Client: The target is a DnaA-like protein from Hyphomicrobiales, possibly just one domain, and the binder is a nanobody. What is the site like?

Target: MNIYSEDDRHRLMLTCCYSAVARHFSHLSLEDIIDPPNDLLDAALARQCALTMMRDYFDVPARRIAKITDRNVGRIKQTMWKVNLRRDCTVFDRAYHKMGLRALALYGQAYGKAEAEAA

Starting nanobody: QVQLQESGGGLVQPGGSLRLSCAASGFDFGYHEMGWVRQAPGEGREWVSAIRPVGGTTYYADSVKGRFTIARDNVKNTLYLLMDSLKSDDTAVYYCARTIGSPKDGDVGAAYWGQGTQVTVSS

Predicted structure:
Amino acid sequence: MNIYSEDDRHRLMLTCCYSAVARHFSHLSLEDIIDPPNDLLDAALARQCALTMMRDYFDVPARRIAKITDRNVGRIKQTMWKVNLRRDCTVFDRAYHKMGLRALALYGQAYGKAEAEAA
Amino acid sequence: QVQLQESGGGLVQPGGSLRLSCAASGFDFGYHEMGWVRQAPGEGREWVSAIRPVGGTTYYADSVKGRFTIARDNVKNTLYLLMDSLKSDDTAVYYCARTIGSPKDGDVGAAYWGQGTQVTVSS
């Protein structure tokens, strides 16, 4: 991991988002969260959360998320809208916020380790 | 039910100041990015300012930077816009919004809007 590369930092952030989401959706494999089968709606929701957390907690804009995931930016924006509306449910919103705080903590730990190793 | 209610608008002379408030209810205010949007007569809606829930990072449109200050009180569930050095171009209805995306990269939408408060800057 090159801590001076914006793309590498954003990919690490995404890994942390996936890991945080996987802990909450503990019945799902990480593979299914990253690439959900068509019929596995829980995995699709989990991925939507991870992608949206990139913007909500790491301030990564939709166009950058689209670039690093090789996805259409319009689809990323639609995902953000869907997740934001789902956050009207208080139980989901609290879980989403906990996942976001966990992703931030995971990134801080991983970044700090990478930074120390580069020195 | 998400509710956003703006207040504090009014008539003011150029160079004057106003403080807008937005009372929020029906959602976890402290978890959400919030912002202000304005609409002048005959114009489309224009982004003014936004504030993130975590870290409190603020964003301003170039047209208001240095003159307007956004703030939030997560205990009172209230969003503020302090407007200084007002000009006639600032005349608009100002809306409080729960937002999606970031003004930083032009990728902003609003999930919910208030009813608006009129600000009129006129000599």
């Amino acid at each position: 991991m090159n801590i001076y590369s914006e793309d590498d930092r954003h990919r690490l952030m995404l890994t942390c988002c996936y890991s945080a989401v996987a802990r909450h959706f503990s019945h799902l494999s990480l593979e299914d969260i990253i690439d959900p089968p068509n019929d596995l709606l829980d995995a699709a929701l989990a991925r939507q959360c991870a992608l949206t957390m990139m913007r909500d907690y790491f301030d990564v804009p939709a166009r950058r998320i689209a670039k690093i995931t090789d996805r259409n930016v319009g689809r990323i924006k639609q995902t953000m809208w869907k997740v934001n509306l789902r956050r009207d449910c208080t139980v989901f919103d609290r879980a989403y916020h906990k996942m976001g705080l966990r992703a931030l903590a995971l990134y801080g730990q991983a970044y700090g380790k990478a930074e120390a190793e580069a020195a | 039910q998400v509710q956003l209610q703006e207040s504090g608008g009014g008539l003011v002379q150029p160079g004057g100041s106003l403080r807008l408030s937005c009372a929020a209810s029906g959602f976890d205010f402290g978890y959400h990015e919030m912002g202000w949007v304005r609409q002048a007569p005959g114009e489309g809606r224009e982004w003014v300012s936004a504030i993130r829930p975590v870290g409190g990072t603020t964003y301003y449109a170039d047209s208001v930077k240095g003159r307007f200050t956004i703030a939030r009180d997560n205990v009172k569930n209230t969003l503020y816009l302090l407007m200084d050095s007002l000009k006639s171009d600032d005349t608009a209805v100002y809306y409080c919004a729960r937002t999606i995306g970031s003004p930083k990269d032009g990728d902003v939408g609003a999930a919910y809007w208030g009813q608006g408060t009129q600000v009129t800057v006129s000599s």

Consultant: It is mostly helical. The target's Met80 and Trp81 offer a hydrophobic patch among charged residues, including Arg55, Asp59, Arg63, Asp88, Asp93 and Arg94. Numbering is sequential along each chain, not an antibody scheme. Every structure and outcome here reflects a computed prediction of the interface rather than a measurement.

Client: What does H32T, in the nanobody's CDR1, do?

Consultant: Predicted affinity decreases sharply. His32 rests against the target's Arg87 and hydrogen-bonds to its Asp93, while the threonine candidate cannot be placed reliably. Threonine may be too short to do either job.

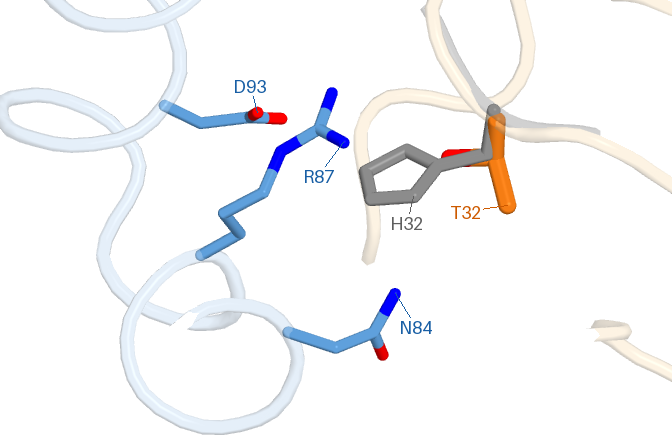
H32T overlaid on the earlier pose, with the old side chain gray, the new one orange, and target Arg87 and Asp93 blue. Here and below, any dashes link polar atoms that lie close in one sampled model; only those that persist from model to model count as bonds in the text.

Client: And a larger ring there, H32Y?

Consultant: The modelled interaction gets much weaker, with no dependable binding position. A ring alone apparently cannot replace histidine beside the target's Arg87 and Asp93. The starting design remains the current lead.

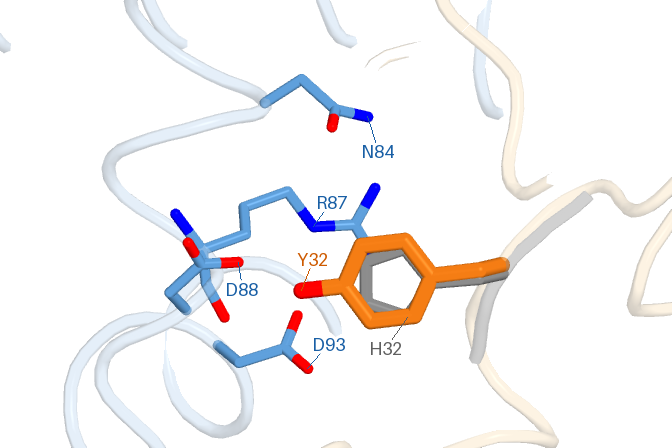
H32Y overlaid on the earlier pose, near target Arg87, Asp88 and Asp93.

Client: How about D28E, also in CDR1?

Consultant: Predicted affinity increases, and this candidate becomes the current lead. Asp28 sits near the target's Asp93, a like charge, whereas Glu28 forms a salt bridge with its Arg94. The extra methylene probably lets the same charge reach a better partner.

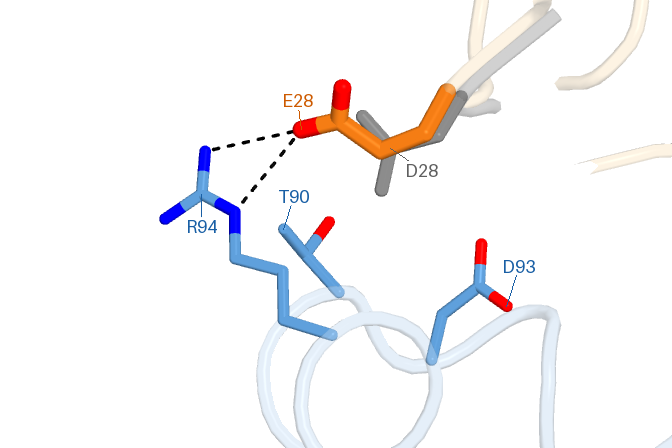
D28E beside target Thr90, Asp93 and Arg94.

Client: What happens with Y31E in that loop?

Consultant: There is a large decrease in predicted affinity. Tyr31 lies against the target's Asp93, Arg94 and His97, and its backbone hydrogen-bonds to target Arg87. Glutamate leaves the placement uncertain, perhaps because it removes a broad ring and brings negative charge toward Asp93.

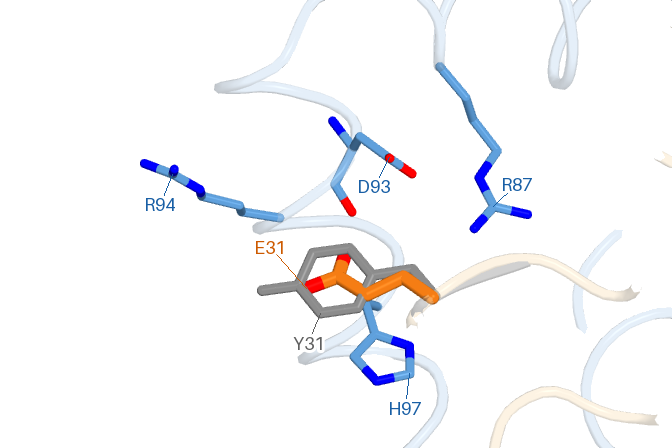
Y31E overlaid on the earlier pose, near target Asp93, Arg94 and His97.

Client: How does I100Y, in CDR3, fare?

Consultant: The modelled interaction gets weaker. Ile100 nestles against the target's Met80, Trp81 and Asn84. Tyrosine loses Met80, and the binder's Arg98 loses a hydrogen bond to Asn84, suggesting that the flat ring fits this patch less well.

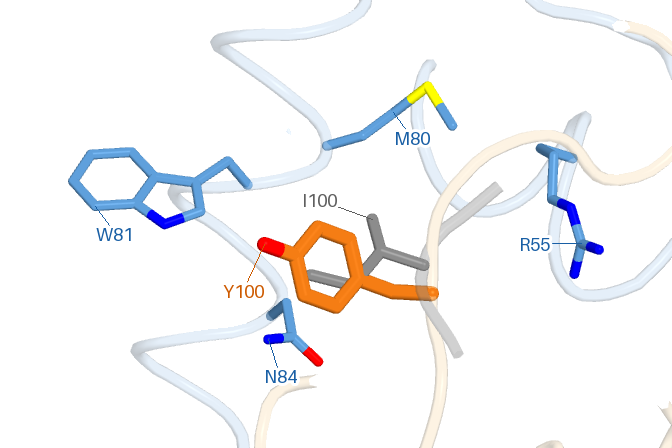
I100Y with target Met80, Trp81 and Asn84.

Client: What about reversing a CDR3 charge with D105R?

Consultant: Predicted affinity decreases steeply. Asp105 touches the target's Pro61 in the current lead and pairs with its Arg63 in the starting design. The arginine candidate has no trustworthy pose, so repulsion from Arg63 is only a plausible explanation.

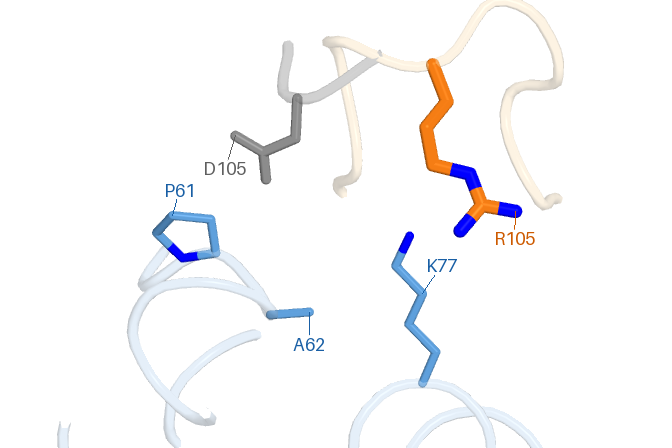
D105R overlaid on the earlier pose, near target Pro61, Ala62 and Lys77.

Client: And A111F, further along CDR3?

Consultant: This swap makes the modelled interaction far weaker. Ala111 only grazes the target's Trp81 and Asn84. Phenylalanine presses against target Trp81 and Leu85, but the binder's Arg98 loses its hydrogen bond to Asn84. The added bulk may disturb neighbouring contacts.

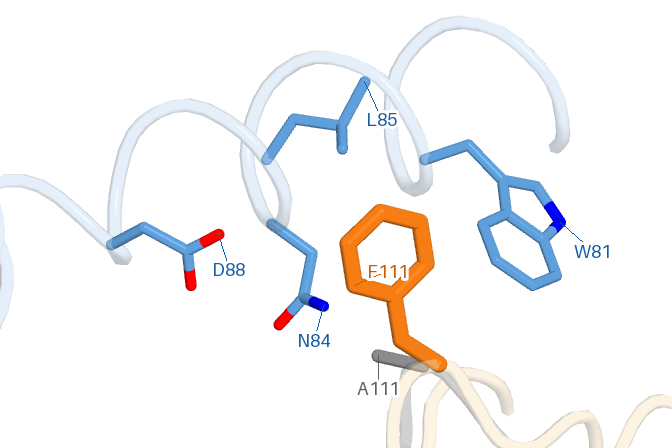
A111F among target Trp81, Asn84 and Leu85.

Client: What does I100M give?

Consultant: A large decrease in predicted affinity. Methionine keeps contact with the target's Trp81 and Asn84 but loses its Met80, and the bond from binder Arg98 to Asn84 goes too. Being hydrophobic seems insufficient without isoleucine's shape.

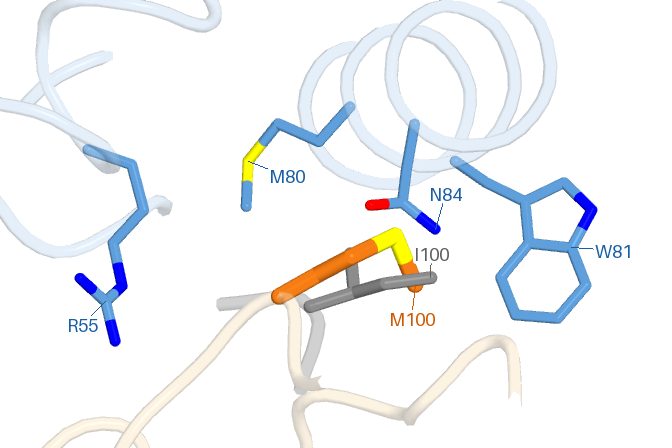
I100M beside target Met80, Trp81 and Asn84.

Client: And the smaller I100T?

Consultant: The modelled interaction weakens. Threonine is branched like isoleucine but more polar, and retains only the target's Asn84. Binder Glu28 also loses its salt bridge, and Arg98 its bond to Asn84. The contacts don't explain why methionine fares worse.

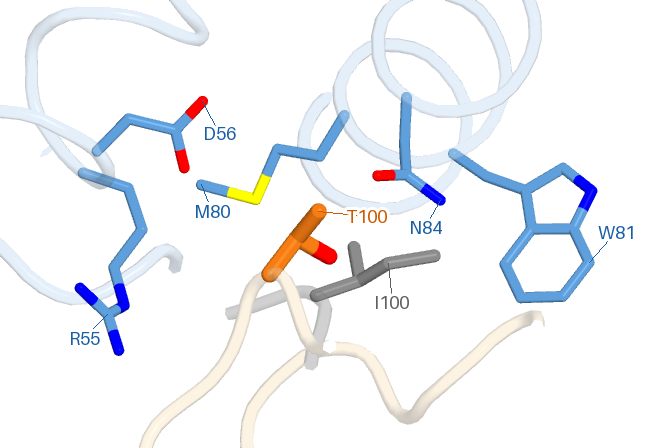
I100T near target Met80, Trp81 and Asn84.

Client: How does D105V compare with the current lead?

Consultant: Its predicted affinity is much lower. Valine replaces the aspartate beside the target's Pro61, and no reliable pose emerges. Since neutral and positive replacements both fare badly, the carboxylate itself probably matters.

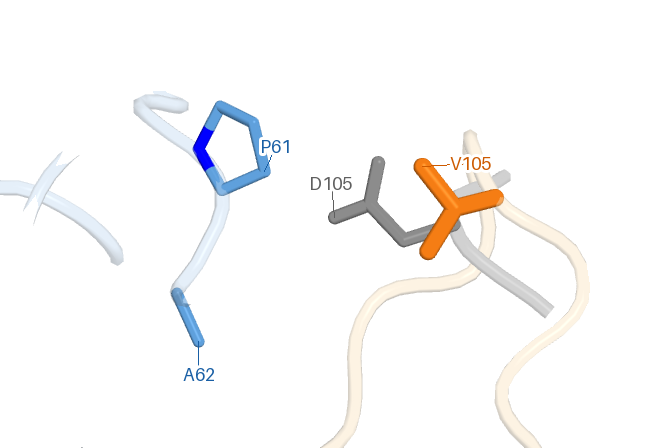
D105V overlaid on the earlier pose, near target Pro61 and Ala62.

Client: Back in CDR1, what about Y31N?

Consultant: The modelled interaction gets much weaker. Asparagine keeps the backbone bond to the target's Arg87, touches its His97 and hydrogen-bonds to its Asp93, but no longer lies against its Arg94. Binder Ile100 also loses target Met80. Together with Y31E, this suggests that tyrosine's broad face is important.

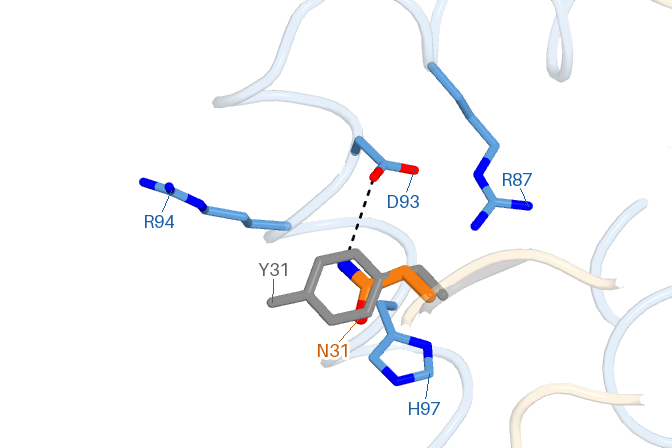
Y31N with target Arg87, Asp93, Arg94 and His97.

Client: What follows from R98T in CDR3?

Consultant: Predicted affinity decreases greatly. Arg98 hydrogen-bonds to the target's Asn84 and forms a salt bridge with its Asp88. The threonine candidate cannot be positioned with confidence, presumably for lack of both reach and charge.

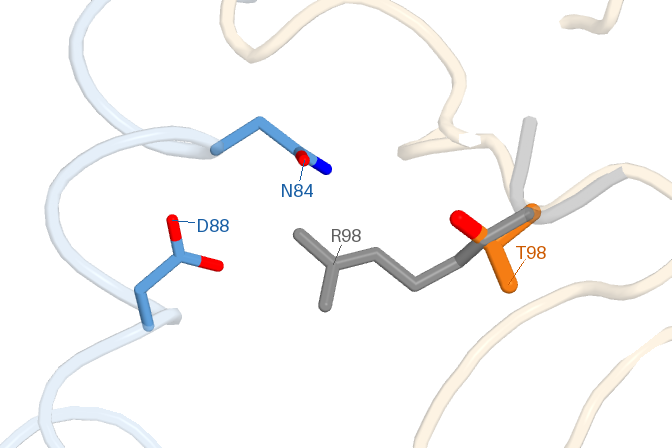
R98T overlaid on the earlier pose, near target Asn84 and Asp88.

Client: And G101Y in the same loop?

Consultant: The modelled interaction gets stronger, so the current lead now carries D28E and G101Y. Glycine merely brushes the target's Arg55, while tyrosine settles against its Lys77 and Met80. Binder Thr99 also gains a hydrogen bond to Arg55. The ring likely covers surface that glycine leaves unused.

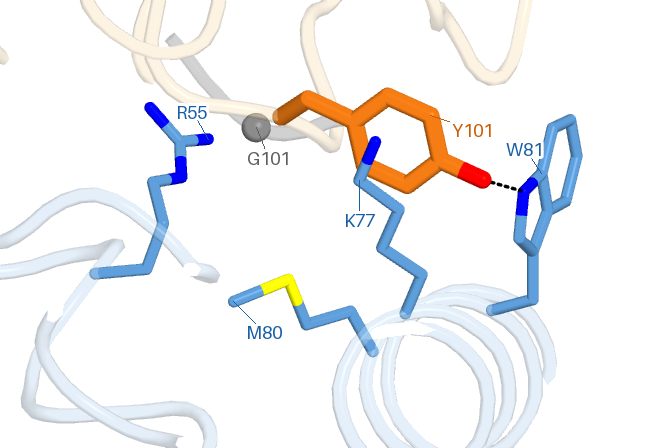
G101Y among target Arg55, Lys77, Met80 and Trp81.

Client: What does Y112H do at the end of CDR3?

Consultant: Predicted affinity increases, and the swap joins the current lead. Histidine keeps tyrosine's hydrogen bond to the target's Asp88 without pressing against that residue. A smaller polar ring may suit the spot, though the contacts don't clearly explain the gain.

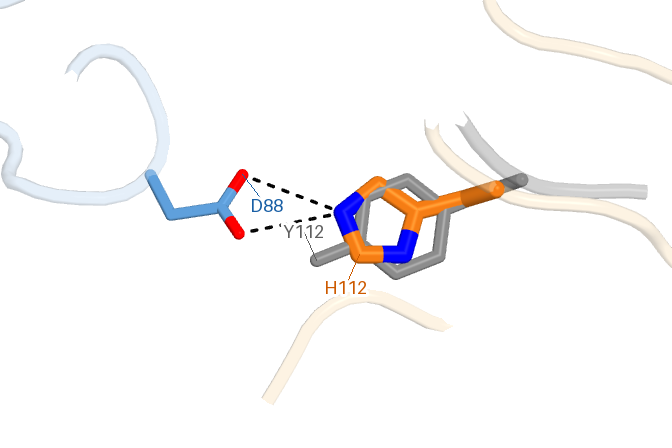
Y112H beside target Asp88.

Client: How does H32Y behave on this background?

Consultant: The modelled interaction is far weaker. Tyrosine keeps histidine's contacts with the target's Arg87 and Asp93, but the binder's Glu28 and Tyr31 both lose target Arg94, and Tyr31 loses its backbone bond to Arg87. The larger ring appears to displace its CDR1 neighbours.

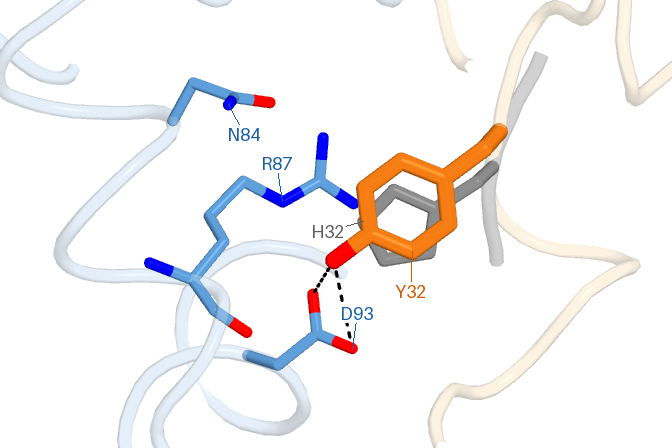
H32Y with target Asn84, Arg87 and Asp93.

Client: What about S102R in CDR3?

Consultant: Predicted affinity decreases. Ser102 hydrogen-bonds to the target's Asp59 and touches its Pro61. Arginine forms a salt bridge with Asp59 but approaches target Arg55, while binder Tyr101 loses the packing and hydrogen bond it has with target Trp81 in the current lead. Those costs may outweigh the bridge.

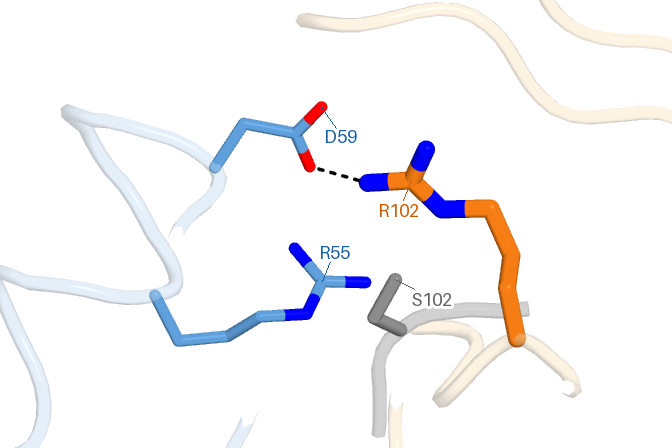
S102R near target Arg55 and Asp59, with the old binder overlaid on the new pose.

Client: And E33R in CDR1?

Consultant: The modelled interaction weakens greatly. Glu33 pairs with the target's Arg55 despite lying near its Asp59. Arginine pairs with Asp59 instead, and binder Glu28 loses its bridge to target Arg94. Arg55 seems the more valuable partner here.

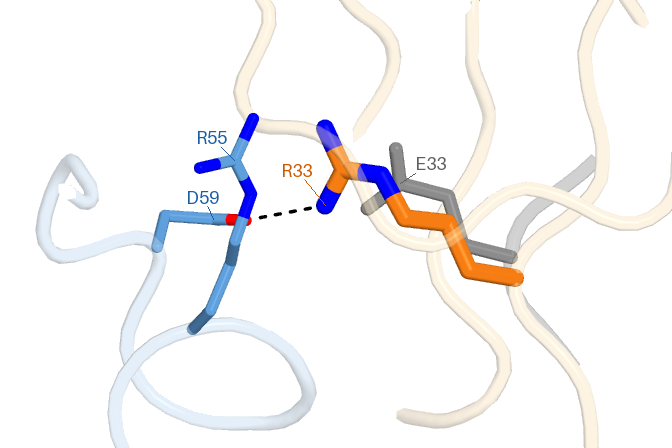
E33R with target Arg55 and Asp59.

Client: What does R52S do in CDR2?

Consultant: Predicted affinity is about unchanged, and the current lead keeps Arg52. Arginine hydrogen-bonds to the target's backbone at Asp56 and Tyr57 and forms a salt bridge with its Asp59, whereas serine makes no lasting contact. Relief of repulsion from target Arg55 may offset those losses.

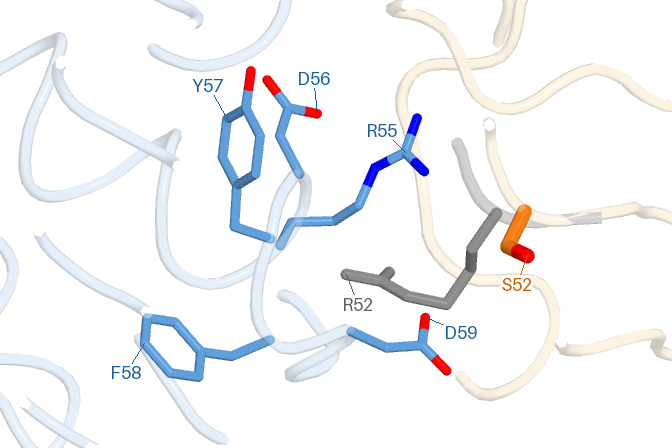
R52S near target Arg55, Asp56, Tyr57 and Asp59.

Client: Which candidate ranks best overall?

Consultant: The one combining D28E, G101Y and Y112H. Its modelled interaction is much stronger than the starting design's, and its interface is predicted with confidence.

Its sequence: QVQLQESGGGLVQPGGSLRLSCAASGFEFGYHEMGWVRQAPGEGREWVSAIRPVGGTTYYADSVKGRFTIARDNVKNTLYLLMDSLKSDDTAVYYCARTIYSPKDGDVGAAHWGQGTQVTVSS

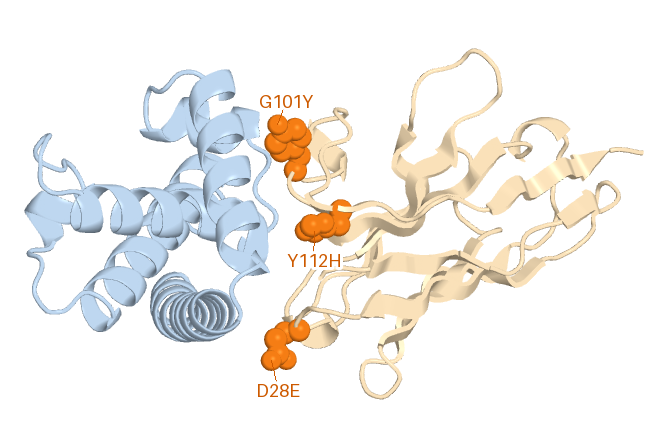
The whole final complex, with the target pale blue, the binder pale orange and side chains that differ from the start as orange spheres.

Client: So what does this target want from a binder?

Consultant: In CDR1, the predictions favor Glu28 reaching target Arg94, the broad ring of Tyr31 against target Arg94 and His97, His32 beside target Arg87 and Asp93, and acidic Glu33 facing target Arg55.

In CDR3, they favor Arg98 and His112 engaging target Asp88, branched, hydrophobic Ile100 and aromatic Tyr101 covering target Met80 and Trp81, and acidic Asp105 near target Arg63. Binder Arg52 appears replaceable despite its contacts.

They disfavor reversing the binder's charges at 33 and 105, removing those at 98 and 105, losing the ring at 31, reshaping 32 or 100, and adding bulk at 102 or 111. A new contact seems to help only if the surrounding ones survive.